Student: The target is a MOSC domain-containing protein from an unclassified Acidocella, with this sequence: MTMRSGRQVTIVSVEELTRIAHAMKVAEVKPEWLGANILILGVPDFSSIPWGTRLFFENGATLVNEGGNAPCRFAGREVAAHYPEQNDLDLLFVKSAKNRRGIVASVEQAGSIRPGPVRLKIPDVKNWNGGRLI

The starting design is a minibinder of 78 residues: GLEKIIKEFEKEYKKLKKELKKAKSDEEFDKLLKNGSKAIRKKIFKDFDDDDVPFLIFLDGKIVKGPGKPKSLKLEEQ

Folding the sequences together gives this model.
């Protein structure tokens, strides 16, 4: 089944999941609990990379950053289910994951990818002024 | 291969989490995390170019693993 423009790839980072777990005072938050498709390492503040940043994979397959993923209570309930002795973790997740929930990306160039390296390219846009060229 | 990289990543990440518990402030936590994730990258993903970012793929909520070549995630156009 081919998913169309609504087909979205979610990407989270090791660093941001670690920060969420710290803020929630839990041992860990796993990417699979959030339904993430990709986990990356080594991009500080990954959820805040510029809109339109491209991710270039093996053989030219390409994703485009469509924005930071907003934390939601459904993901928070999944995290909370792994810590049943602690209360209100679903709400705490939403607070703790603000601007740390990873990104949502769309497919620009089709292809098969497998674990390995990716190159990020920030859009060649200078002099932003409130979200537009200056 | 990939299975060895995943096992080593999980081992090093577990060590980093133990060190992060020793942080006495949010500033110290952030510094330890940033430095620690860089160290993991250098130790485990040393064959990557500096511009390359290591990543893992999850299929059906599980890390892609297996003997030989790992399974892949198909990226399909709209």
């Amino acid at each position: 089944m081919t998913m169309r423009s609504g087909r979205q790839v979610t990407i989270v980072s090791v660093e941001e999941l670690t920060r969420i777990a710290h803020a929630m005072k839990v041992a860990e938050v796993k990417p699979e609990w959030l339904g993430a498709n990709i986990l990356i390492l080594g991009v500080p503040d990954f959820s805040s990379i510029p809109w339109g940043t491209r991710l270039f994979f093996e053989n030219g397959a390409t994703l485009v950053n469509e924005g930071g993923n907003a934390p939601c209570r459904f993901a928070g309930r999944e995290v909370a289910a792994h810590y049943p002795e602690q209360n209100d973790l679903d709400l705490l997740f939403v607070k703790s994951a603000k601007n740390r929930r990873g990104i949502v990306a769309s497919v620009e160039q089709a292809g098969s990818i497998r674990p390995g390296p990716v190159r990020l390219k920030i859009p060649d846009v200078k002099n932003w002024n409130g979200g537009r060229l200056i | 291969g990939l299975e060895k990289i995943i096992k080593e990543f999980e081992k090093e990440y577990k060590k980093l989490k133990k060190e992060l518990k020793k942080a006495k402030s949010d500033e110290e936590f952030d510094k330890l995390l940033k430095n620690g994730s860089k160290a993991i990258r250098k130790k485990i993903f040393k064959d990557f170019d500096d511009d390359d970012v290591p990543f893992l793929i999850f299929l059906d909520g599980k890390i892609v693993k297996g003997p030989g070549k790992p399974k892949s995630l198909k990226l399909e156009e709209q």

How does it sit on the target?

Tutor: Every structure and binding effect we discuss is computed, not measured. Two binder helices meet a helical patch of the target. Binder Phe9 and Tyr13 cover target Val14, while binder Phe29 and Leu33 lie against target Thr18 and Arg19. Binder Lys17 and Asp30 form salt bridges with target Glu28 and Arg19, respectively. A binder strand carrying Phe55 and Phe58 runs along a largely hydrophobic surface. Each round is compared with the best design so far, the template.

Student: What do Leu33Lys and Glu76Trp do?

Tutor: Computed binding goes down sharply. Leu33 had rested against target Glu15, Thr18 and Arg19, while Glu76 only grazed target Val107 and Ala110. The variant cannot be placed reliably, so there are no new contacts to interpret.

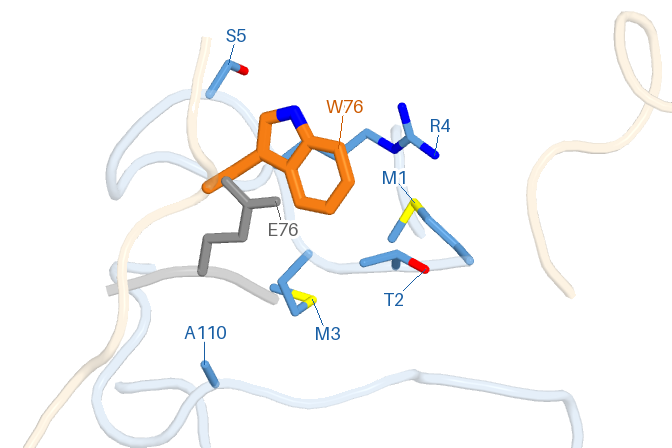
Glu76Trp near target residues Met1 to Ser5 and Ala110, with the old side chain gray, the new one orange and the target's residues blue. Each close-up shows one of several predicted models, with close polar atoms joined by dashes; some don't hold up in repeat predictions, and the text doesn't count them.

Student: And Asp52Trp with Phe55Arg?

Tutor: That pair ranks far worse. Phe55 had nestled among target Ile40, Phe57 and Val118; arginine instead makes a backbone hydrogen bond to target Leu41 in a shifted pose. Trp52 spreads over target Pro117 to Arg119, a stretch the aspartate hardly reached. Putting a charge at a hydrophobic site is a plausible cause, though the replacements aren't separated.

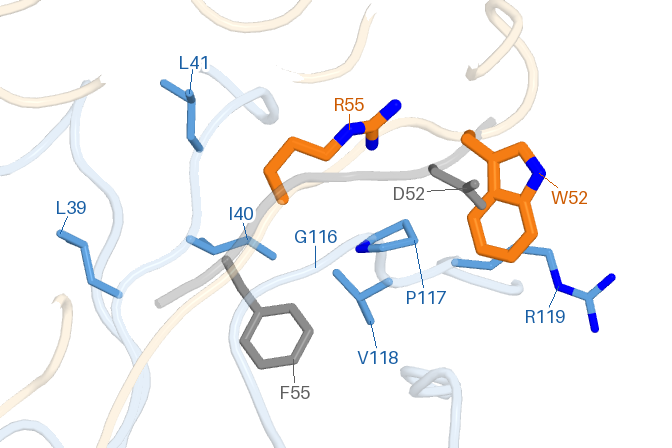
Phe55Arg and Asp52Trp beside target Leu39 to Leu41 and Gly116 to Arg119.

Student: What about Phe55Leu?

Tutor: Predicted binding is stronger, and this becomes the template. Leucine keeps contact with target Phe57 and Val118, reaches Ile38 and Pro115, and forms a backbone hydrogen bond with target Gly116 as the binder shifts. A smaller hydrophobic side chain may let the strand settle more snugly.

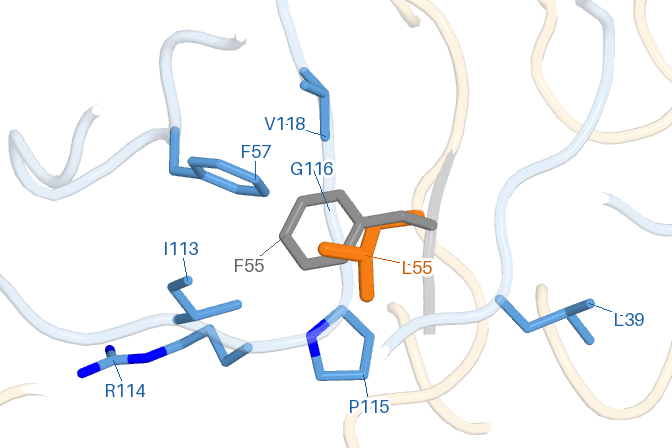
Phe55Leu among target Phe57, Pro115, Gly116 and Val118.

Student: How does Leu33Ala fare?

Tutor: It is predicted to destabilize the complex greatly. The template's leucine touches target Glu15 and Thr18, and with alanine no dependable pose emerges. Even polar residues offer carbon atoms to lean on, and a methyl group is probably too short to reach them.

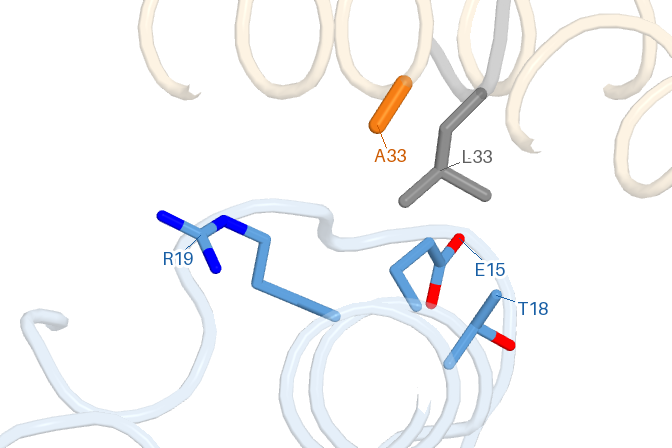
Leu33Ala facing target Glu15, Thr18 and Arg19.

Student: What happens with Asp51Pro?

Tutor: Computed binding is about level, so the template stays. In this binder loop, aspartate lay against target Arg119, whereas proline has no lasting partner. Contacts gained and lost elsewhere as the pose moves may cancel out.

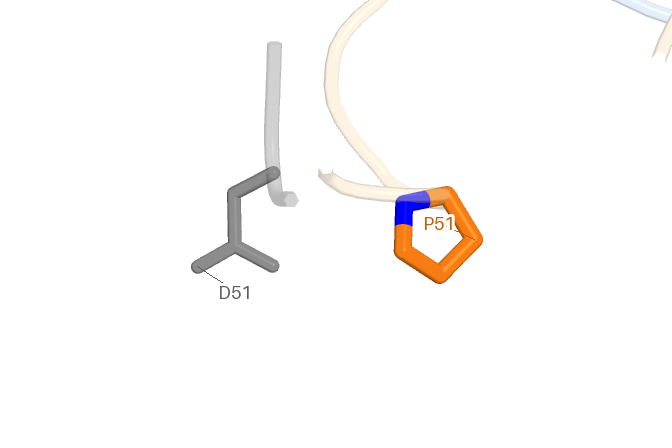
Asp51Pro, with the old binder overlaid on the new pose and no target residue near enough to draw.

Student: And Phe58Glu with Gly61His?

Tutor: The predicted effect is negative. In the template, Phe58 contacts target Asn37, Ile38 and Ile113. Glutamate instead meets target Pro31 and Leu39, close to Glu32, where like charges probably repel. Binder position 61 only skims the target before and after, but its share is unknown.

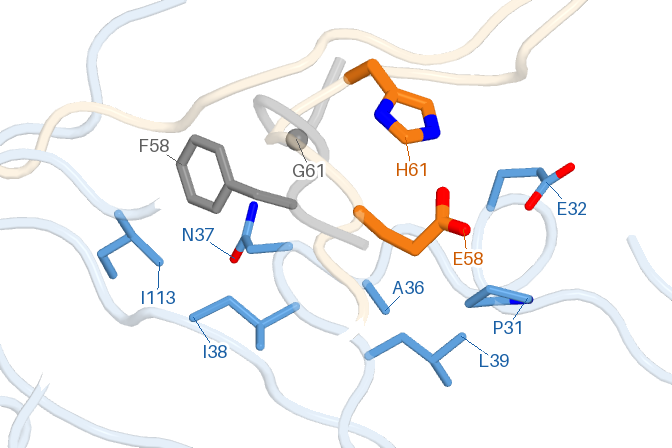
Phe58Glu and Gly61His near target Pro31, Glu32, Asn37 to Leu39 and Ile113.

Student: What comes of Phe9Trp with Lys17Glu?

Tutor: The design ranks about the same, and neither replacement is kept. Tryptophan covers target Val14 and Leu41 as phenylalanine did, suggesting room for a larger ring. Glu17 gives up the salt bridge to target Glu28, although new contacts in the shifted pose could mask a cost.

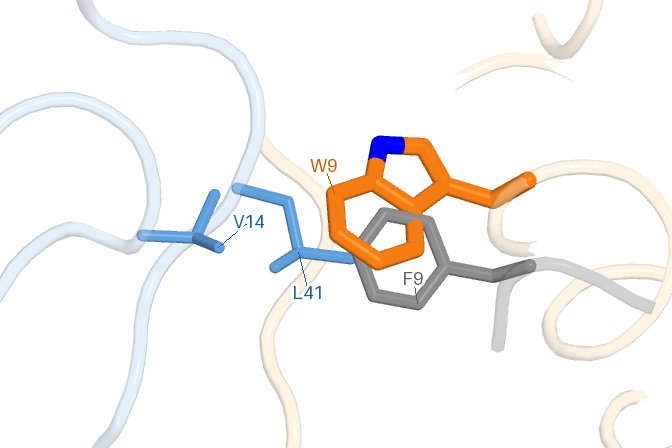
Phe9Trp against target Val14 and Leu41.

Student: And Lys17Gln alone?

Tutor: The predicted effect is neutral, leaving the template as it is. Glutamine merely brushes target Ala27 and Glu28, so the lysine's salt bridge seems to contribute little. Charged pairs often gain little over their separate interactions with water.

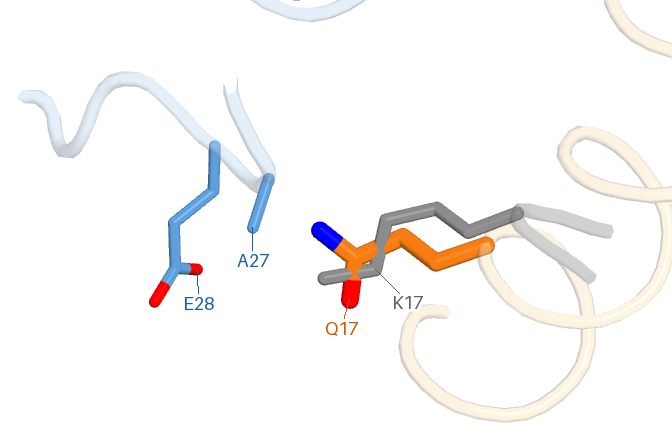
Lys17Gln beside target Ala27 and Glu28.

Student: What about the round with Asp30Glu and Asp60Arg?

Tutor: Computed binding goes up, and both join Leu55 in the template. Glu30 retains the salt bridge to target Arg19, and binder Leu33 regains contact with that arginine. Asp60 was just within reach of target Asn37, while Arg60 has no consistent partner. The longer acid may position Arg19 better, but neither replacement can be credited alone.

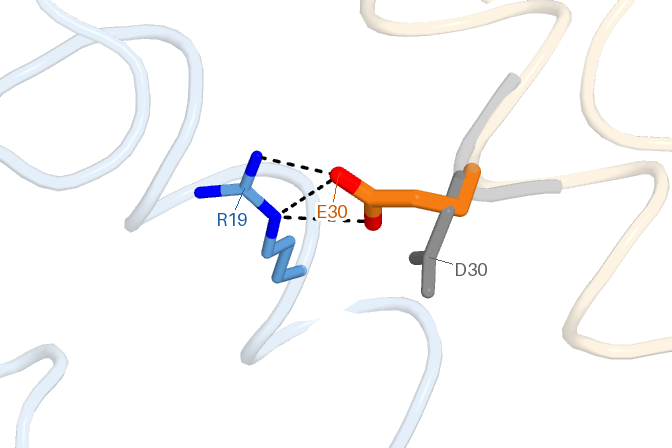
Asp30Glu next to target Arg19.

Student: What does Lys69Met do?

Tutor: Predicted binding is weaker. The lysine, in a binder loop, had no regular contact, and methionine reaches target Asn37, Ile38 and Ile113. However, the binder moves: its Phe9 and Phe45 leave target Leu41, and its Asp49 loses a salt bridge to target Arg119. The new patch apparently fails to repay those losses.

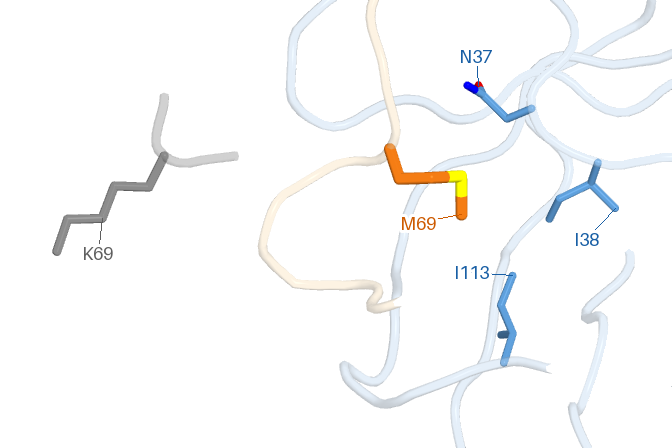
Lys69Met near target Asn37, Ile38 and Ile113, with the old binder overlaid on the new pose.

Student: And Glu30Tyr with Lys74Leu?

Tutor: Together they rank worse. Tyrosine lies against target Arg19 but cannot supply the glutamate's charge. Leu74 settles on target Ser112, which lysine only grazed, and the pose changes. The missing salt bridge is a likely contributor, though this round doesn't isolate it.

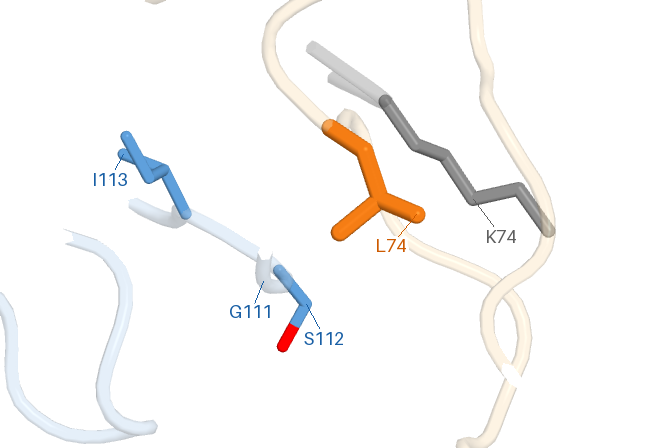
Lys74Leu beside target Gly111, Ser112 and Ile113.

Student: How do Leu33Phe and Asp52Thr fare?

Tutor: Their predicted effect is strongly negative. Phenylalanine keeps target Glu15 and Arg19 but loses Thr18, and binder Ser37 loses its hydrogen bond to Glu15. Threonine drops the contacts that the template's Asp52 makes with target Pro117 and Arg119, including a salt bridge. An oversized ring, the lost charge or both could be responsible.

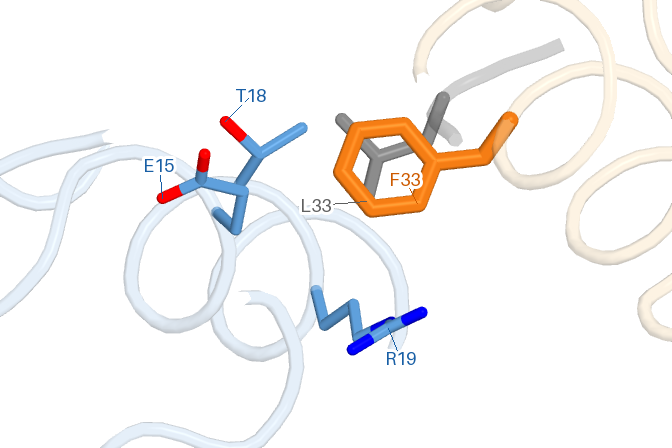
Leu33Phe facing target Glu15, Thr18 and Arg19.

Student: What about Lys74Thr?

Tutor: Computed binding hardly moves, and the template keeps lysine. Its faint contact with target Gly111 and Ser112 disappears with threonine, so it probably adds little.

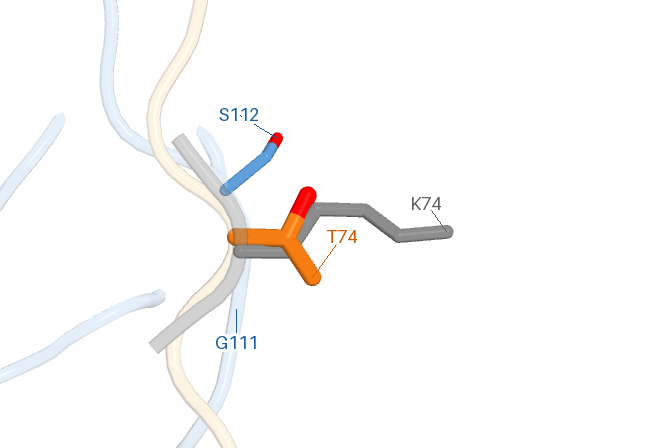
Lys74Thr near target Gly111 and Ser112.

Student: And Tyr13Met?

Tutor: This is predicted to destabilize the complex. Methionine still covers target Val14 but lacks tyrosine's hydrogen bond to target Thr18, and the pose shifts. Hydrophobic contact alone seems insufficient here.

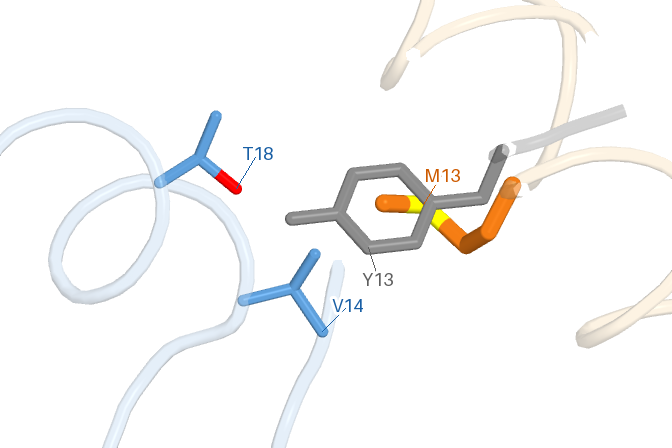
Tyr13Met beside target Val14 and Thr18.

Student: What does Tyr13Ala do?

Tutor: It also ranks worse than the template. Alanine loses both the Val14 contact and the Thr18 hydrogen bond, and some contacts along the binder strand slip too. Both replacements suggest that tyrosine helps hold the binder in position.

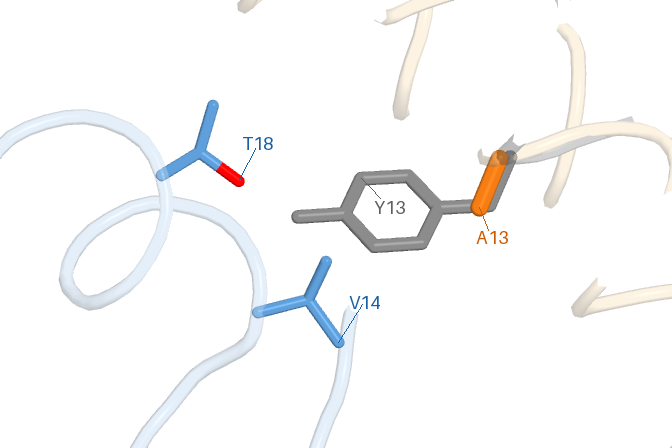
Tyr13Ala with target Val14 and Thr18.

Student: And Glu30Ala?

Tutor: Computed binding goes down. The salt bridge to target Arg19 vanishes, alanine finds no stable partner, and the binder shifts. This single replacement supports the idea that an acid is useful here, consistent with the tyrosine variant.

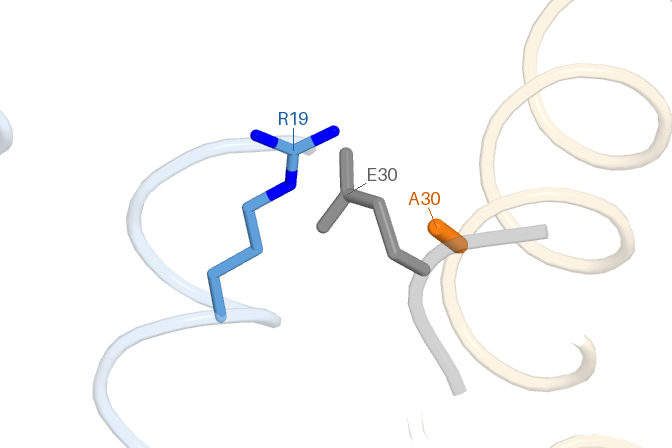
Glu30Ala opposite target Arg19.

Student: Which design comes out best overall?

Tutor: The one carrying Asp30Glu, Phe55Leu and Asp60Arg. It ranks far better than the start, and its interface is predicted with confidence. Its sequence is: GLEKIIKEFEKEYKKLKKELKKAKSDEEFEKLLKNGSKAIRKKIFKDFDDDDVPLLIFLRGKIVKGPGKPKSLKLEEQ

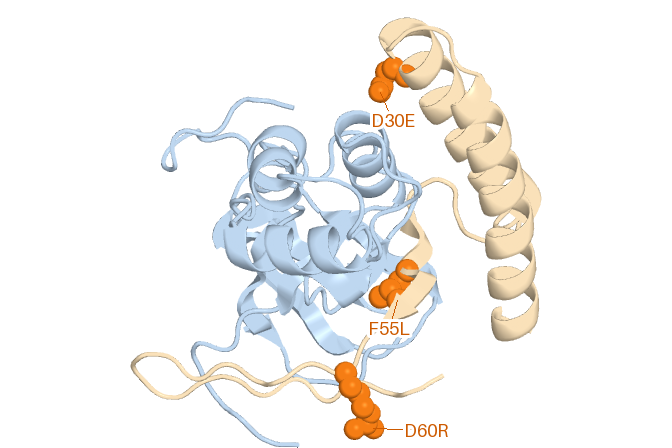
The whole final complex, with the target pale blue, the binder pale orange and the side chains that differ from the start as orange spheres.

Student: So what does this target want from a binder?

Tutor: The predictions favor a hydrophobic binder strand, residues 53 to 58, making backbone hydrogen bonds to target Leu39, Leu41, Gly116 and Val118, with leucine preferred over phenylalanine at binder position 55. Against the target helix, they favor leucine at 33, tyrosine at 13 for both surface contact and a hydrogen bond, and an acid at 30 facing target Arg19. Binder positions 17 and 51 look more tolerant, and 74 accepts threonine.

They argue against shrinking 13, 30 or 33 to alanine. Less certainly, since those replacements came in pairs, they disfavor arginine at 55, an acid at 58 near target Glu32, and lysine or phenylalanine at 33. They also caution against adding a hydrophobic contact, as at 69, that comes at the expense of the existing interface.